Tuning a nanobody against a GTPase

The starting design is a 126-residue nanobody that lays its CDR3 loop along a strand of its target, a GTPase, and against the neighbouring helices. All structures and binding effects here are computed rather than measured.

The target, possibly a single domain of the protein: MSPSLSRYLKDFSAEQAPPPPVIPTISFAEEPIFADIPAEPPVDVEAERREAYAEGQEAATLELGEKHRAELEAIEATHREELEALEAKYKVEMAEQIAEKLKAIAAALGDAVSVETAKALSPIMTEELIERAVADLATLVTVAILDGEAGPITVSGPRDLFDNLSEHLGEHAELLRHVEAEDVDLTVTIGESVLVTRMSAWADSLRKVLE

The starting design: QVQLVESGGGLVQAGDSLRLSCAASGRSLSGARLAWFRQAPGKEREFVAAIFWSDGSTYYADSVRGRFTISKDNAKNTVNLRMNSLKSEDTAIYYCAAIYLPPYLMNTDSSLYQYWGQGTQVTVSS

Here is the predicted structure of the unmutated complex.
């Protein structure tokens, strides 16, 4: 917020009166100086000048007052619009912060539940994950073979997992060539297509949840 | 049923960048793999990149690794492929595809993907 608004309001009571009409319009009085002209003009010229000056000063004061009032009304309308915009922005920012905090709370709760669940299931989940992964891999390999996927089938990975895969494939296992590798995952290459287990990536994610 | 709609294809010059987008609708993407495949004239459909919707992990073909980036936008149900340093051999029709697999499997075989988009043409001129 700018302090200049506060300062503007503080100066609102500044003097608005026009300067006094102490300097008469000399151009009318300067031209001739006739000391011998009739001593009493029918009308008091200075009195008429003072009255005209006073009327002009009053009109100028009223005009300035109207302009000042209009300026204040315009400023107040602008300030009202600015306040409404700030309120709308604040409400949006509050809602966004609440939404972000709720997401963080949900993630933290999900992590906490995940940690306790993973701790209880970790030993049996590793064996079950391996067995499910190999069984599901075998299903996908069988589908690829039956769809006429051309080319040699190479299975890279641990022998015990390869043997397990071969058991699931039955007679189709004759199409496999094993390449032993130091990996926890199996990689099956059928032509240019690749099927991979992601047990290592999933186990790493689970280990981080457990500690 | 999942409906997939690709956009962002076009003609670019070698070395340029291009961003493809795939909008998915009709079914939750929970458990889905979304992938990009491409098919050059006279060639078979080739795997490009995949993303697992649940954890955001990615897999890339060797021919595009380091040049292409696959990403997802959960709010829009979209998958994007940012292709940098494009080469003439990247010229192909790019397809968005989806499959529902367990999180412990990854698949680059196009015949196993269940849902396909119409494709968007990318042409890279020298």

Numbering runs sequentially along each chain, not by an antibody scheme. Binder Y104, M106 and T108 pair backbone to backbone with target R198, V196 and V194, while CDR2 also meets R198. Every replacement is in the binder, and the starting design is the current lead until another beats it.

1. Binder L105 rests against target D136, L137 and T197. Would L to F at position 105 give a firmer hold? Result: No, the predicted hold is weaker. The binder cannot be placed reliably, perhaps because the rigid ring fits poorly where leucine sits.

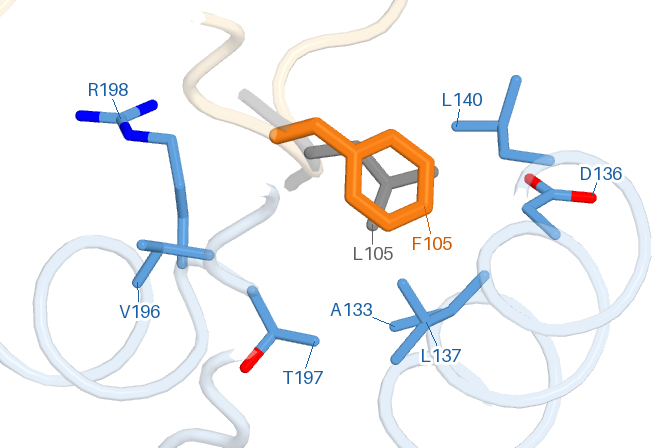
L to F at position 105, with the old side chain gray, the new one orange, and target residues including D136, L137 and T197 blue. The close-ups each come from a single predicted structure, whose polar contacts are dashed; the description keeps to bonds found in a majority of the models.

2. Binder S57 hydrogen-bonds to target R198, N107 lies against target L195, and S111 grazes target D147. Do S to R at position 57, N to G at position 107 and S to R at position 111 together help or harm? Result: They harm predicted binding. No dependable pose emerges. Repulsion between R57 and target R198 is plausible, but no single replacement can be blamed.

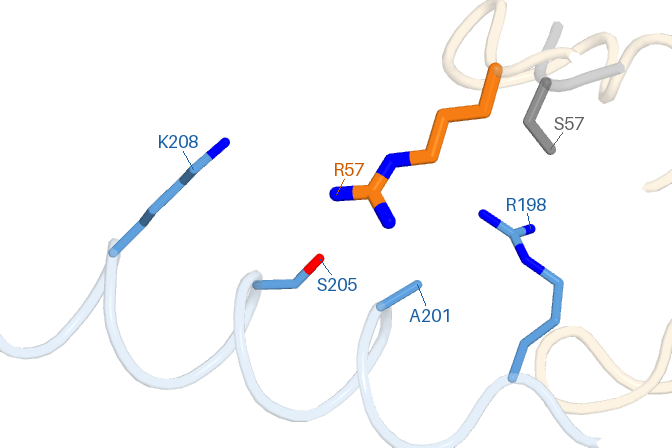
S to R at position 57, near target R198, A201 and S205.

3. Binder Y59 brushes target V194 and V196; Y104 contacts target L129, R132, A133, D136 and R198; D109 sits by target E149 and S193. Does a design with Y to F at position 59, Y to M at position 104 and D to E at position 109 bind more tightly? Result: No, modelled binding is weaker. Its placement is uncertain. Losing Y104's ring and its hydrogen bond to target D136 is a likely but unproven cause.

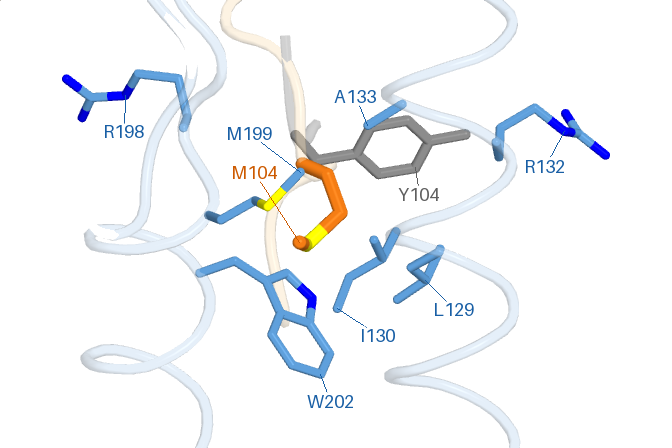
Y to M at position 104, near target R132, A133 and W202.

4. Binder F52, in CDR2, leans on target R198. Would F to Q at position 52 outcompete the current lead? Result: No, it is predicted to lose. No clear binding position appears; flexible, polar glutamine may support this surface less well.

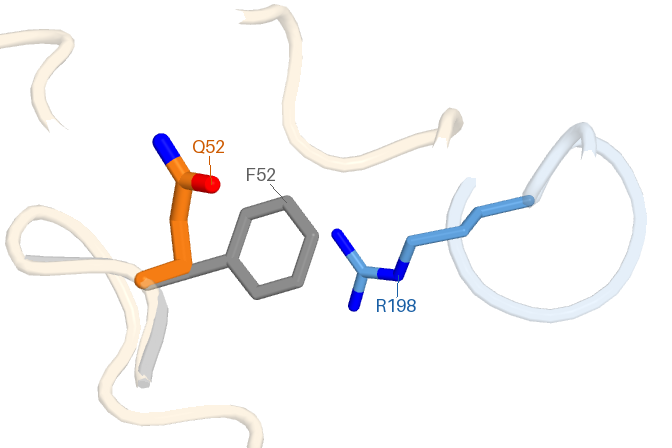
F to Q at position 52, overlaid on the earlier pose beside target R198.

5. Binder F52 therefore still meets target R198. Would F to Y at position 52 grip more firmly? Result: Yes, far more firmly in the prediction, and this becomes the current lead. Y52 itself keeps no consistent target contact. Binder Y59 now rests on target R198 and L105 reaches target L140, while S57 loses its hydrogen bond. The benefit may be indirect.

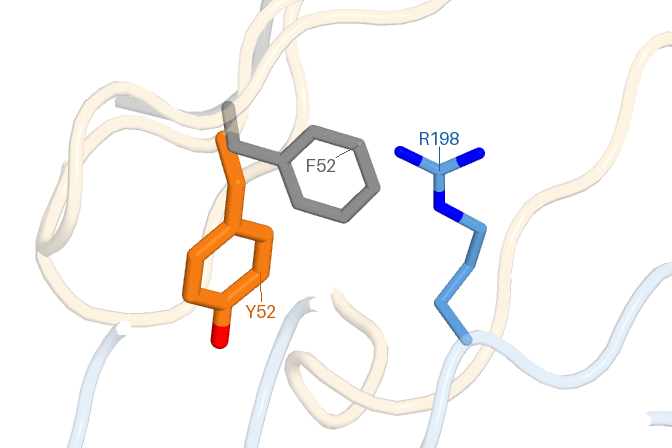
F to Y at position 52, beside target R198.

6. Binder S57 now has no lasting contact with the target. Does S to I at position 57 help or harm? Result: It greatly harms predicted binding. I57 only skims target R198 and A201, the binder shifts, and Y59 loses its packing against that arginine. A branched hydrocarbon may suit this charged spot poorly.

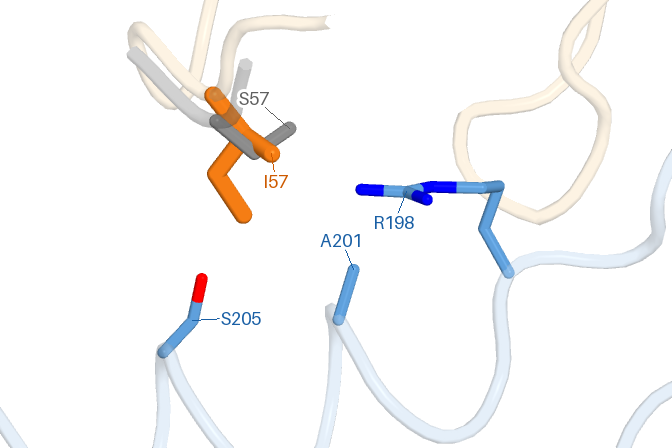
S to I at position 57, near target R198, A201 and S205.

7. Binder Y52 has no regular partner on the target. Does Y to V at position 52 tighten binding? Result: Yes, modelled binding is tighter, and V52 is carried forward. Valine presses against target R198, which gains a salt bridge with binder D55 and a hydrogen bond with S57, though it loses Y59's packing and nears the binder's positive R33. The smaller side chain may let CDR2 gather around the arginine.

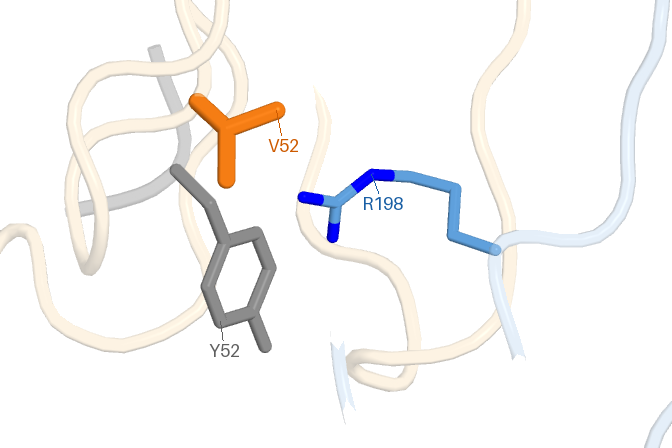
Y to V at position 52, beside target R198.

8. Binder L112 sits on a hydrophobic patch formed by target L140 and V143. Would L to Y at position 112 outcompete the current lead? Result: No, it is expected to lose badly. The pose becomes unreliable, possibly because tyrosine is too large or polar here.

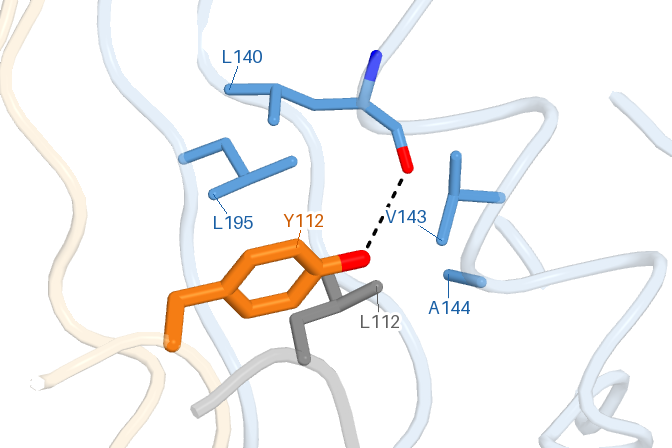
L to Y at position 112, near target L140, V143 and A144.

9. Binder S111 lightly touches target D147. Would S to D at position 111 hold more firmly? Result: No, the predicted hold is about the same, so the current lead stays. The binder shifts, and D111 still only grazes target D147, perhaps too lightly for the like charges to matter.

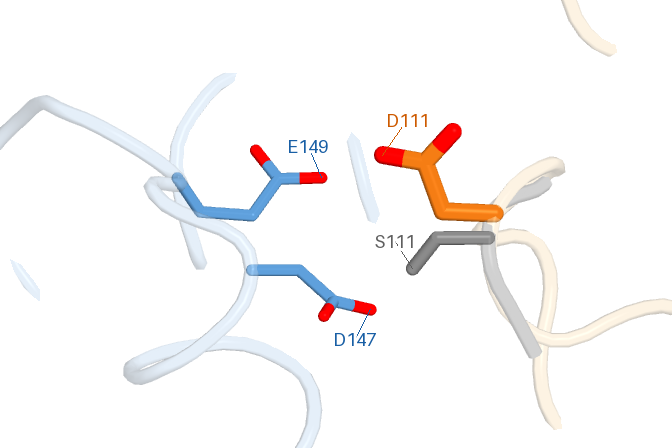
S to D at position 111, near target D147 and E149.

10. Binder S57 is again hydrogen-bonded to target R198. Does S to E at position 57 help or harm? Result: It helps predicted binding and joins the current lead. E57 forms a salt bridge with target R198, while binder Y59 loses a hydrogen bond to it. Charge pairing is the likely reason, consistent with the poorer designs carrying isoleucine or arginine here.

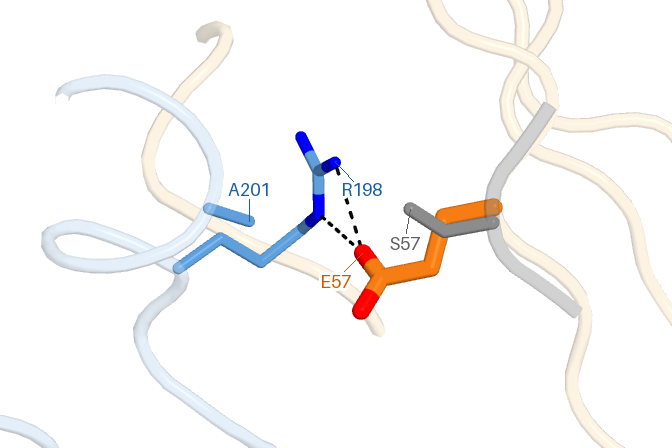
S to E at position 57, near target R198 and A201.

11. Binder P103 lies against target W202, and its backbone hydrogen-bonds to target R198. Does P to Y at position 103 bind more tightly? Result: No, computed binding is far weaker. No trustworthy placement remains. Proline's compact, rigid ring may help shape the loop.

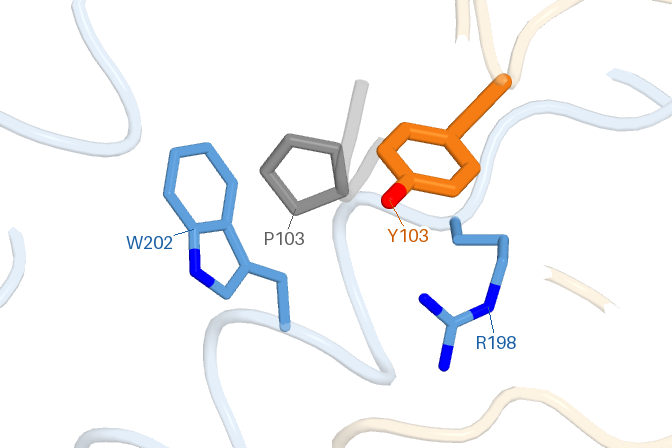
P to Y at position 103, overlaid on the earlier pose near target R198 and W202.

12. Binder Y59 just reaches target V196 and R198. Would Y to F at position 59 outcompete the current lead? Result: Probably not; they look evenly matched in the prediction, and tyrosine stays. F59 keeps the same faint contacts despite a shifted pose, suggesting the hydroxyl adds little in this design.

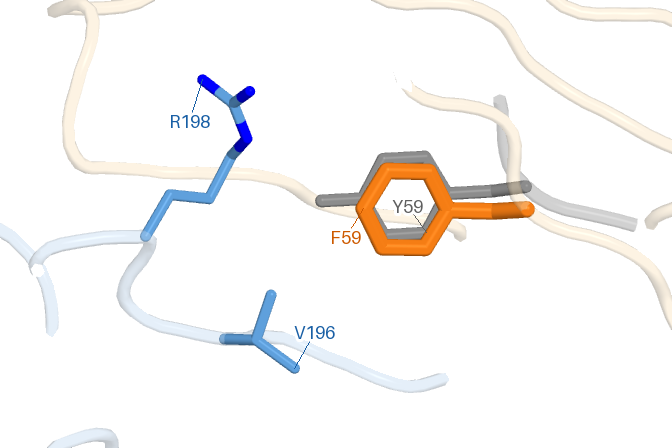
Y to F at position 59, near target V196 and R198.

13. Binder L105 nestles among target D136, L137, L140 and T197. Would L to R at position 105 give a firmer grip? Result: No, the predicted grip is much weaker. The binding position is unresolved. Burying a charge among leucines probably costs more than the nearby aspartate can repay.

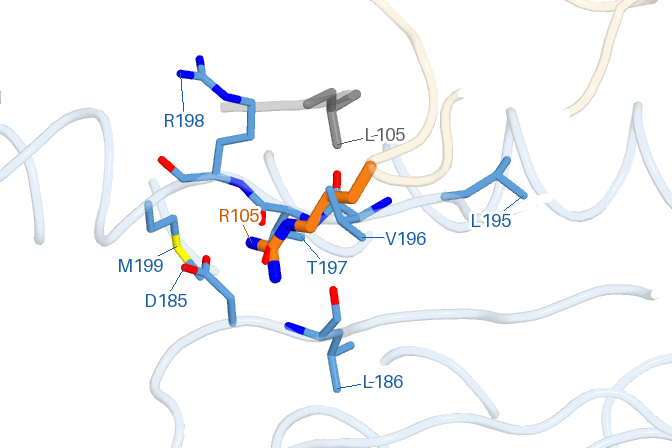
L to R at position 105, overlaid on the earlier pose near target L195, V196 and T197.

14. Binder Y59 still brushes target V196 and R198. Does Y to H at position 59 help or harm? Result: It harms modelled binding. H59 makes no persistent contact. Since phenylalanine is tolerated, a larger, less polar ring seems preferable.

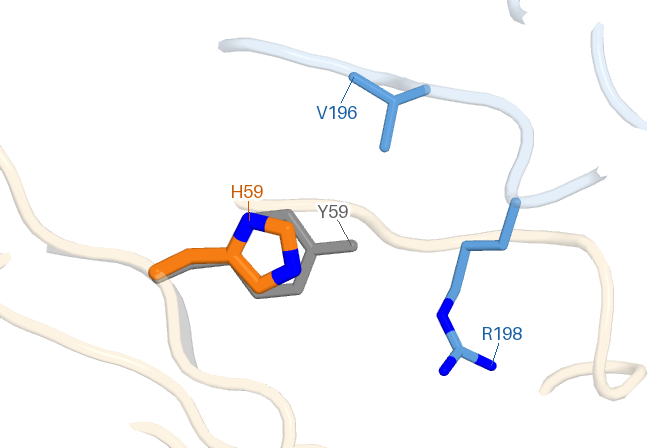
Y to H at position 59, near target V196 and R198.

15. Binder V52 sits against target R198. Does V to F at position 52, restoring the original residue, tighten binding? Result: No, predicted binding is far weaker. The binder has no convincing pose. The ring may crowd CDR2, although tyrosine's earlier gain shows that size alone cannot explain this position.

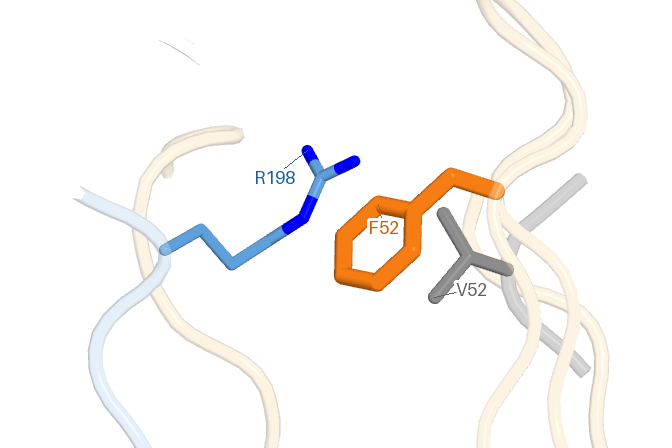
V to F at position 52, beside target R198.

16. Binder N107 skims target V194 and L195; D109 touches target S193 near the like-charged E149; S111 now hydrogen-bonds to target D147. Would a design with N to V at position 107, D to S at position 109 and S to L at position 111 outcompete the current lead? Result: Yes, it is predicted to, and all three are kept. V107 rests on target L195, S109 hydrogen-bonds to target E149, and L111 covers target D147, G148 and E149. Binder L112 gains target A144, and Y104 trades target L129 for M199. Less repulsion and better packing may both contribute, but their shares cannot be separated.

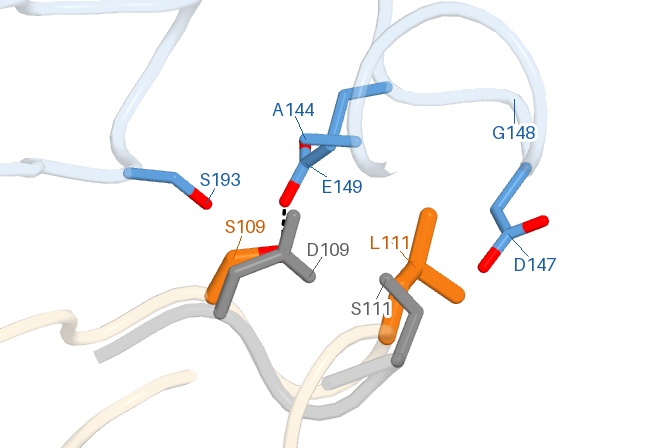
D to S at position 109 and S to L at position 111, near target D147, G148 and E149.

17. Binder P103 meets target R198 and W202; L105 meets target D136, L137 and T197; L112 meets target V143, A144 and L195. Would P to S at position 103, L to G at position 105 and L to G at position 112 together hold more firmly? Result: No, the computed hold is far weaker. The binder's placement is doubtful, probably reflecting lost hydrophobic surface and a floppier loop.

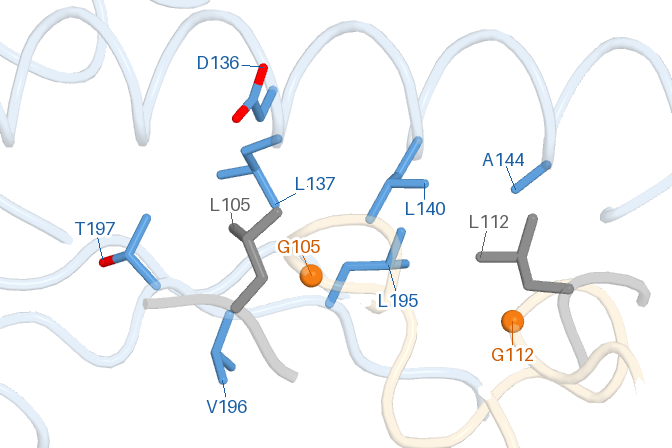
L to G at positions 105 and 112, overlaid on the earlier pose near target L137, L140 and L195.

18. Binder T108 hydrogen-bonds to the backbone of target V194 through both its own backbone and its hydroxyl. Does T to V at position 108 help or harm? Result: It harms predicted binding, so threonine stays. V108 keeps the backbone pairing and touches target V194, but lacks the hydroxyl bond. Binder S109 moves toward target S193, L111 loses target D147, and Y104 swaps target M199 for L129. Valine and threonine are similar in shape, so the missing hydroxyl is the likely cause.

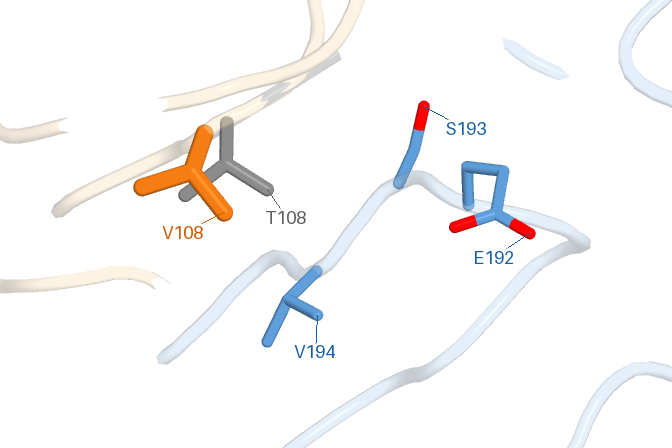
T to V at position 108, near target E192, S193 and V194.

The best overall is design 16, which differs from the start by V52, E57, V107, S109 and L111. It is predicted to bind far better than the starting design, with a confidently modelled interface.

Its sequence: QVQLVESGGGLVQAGDSLRLSCAASGRSLSGARLAWFRQAPGKEREFVAAIVWSDGETYYADSVRGRFTISKDNAKNTVNLRMNSLKSEDTAIYYCAAIYLPPYLMVTSSLLYQYWGQGTQVTVSS

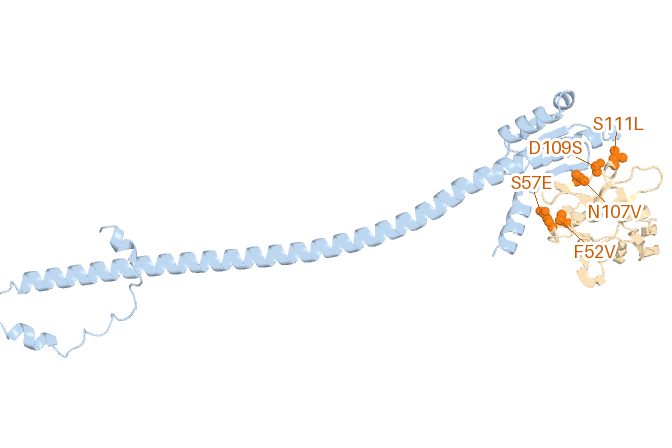
The final complex, with the target pale blue, the binder pale orange, and side chains that differ from the start as orange spheres.

What does this target want from a binder? The predictions favor a CDR3 that pairs its backbone with target V194, V196 and R198, helped by the hydroxyl of binder T108. Packing against the target's helices comes from proline at 103, tyrosine at 104 and leucines at 105 and 112. Hydrophobic side chains at 107 and 111 with a small, neutral hydrogen-bonding one at 109 are favored as a group.

Around target R198, the predictions favor compact valine at binder position 52, glutamate at 57 alongside the existing D55, and tyrosine or phenylalanine at 59. They argue against phenylalanine or glutamine at 52, isoleucine at 57 and histidine at 59. In CDR3, they disfavor aromatic replacements at 103, 105 or 112, arginine at 105, stripping those three side chains together, and removing the hydroxyl at 108.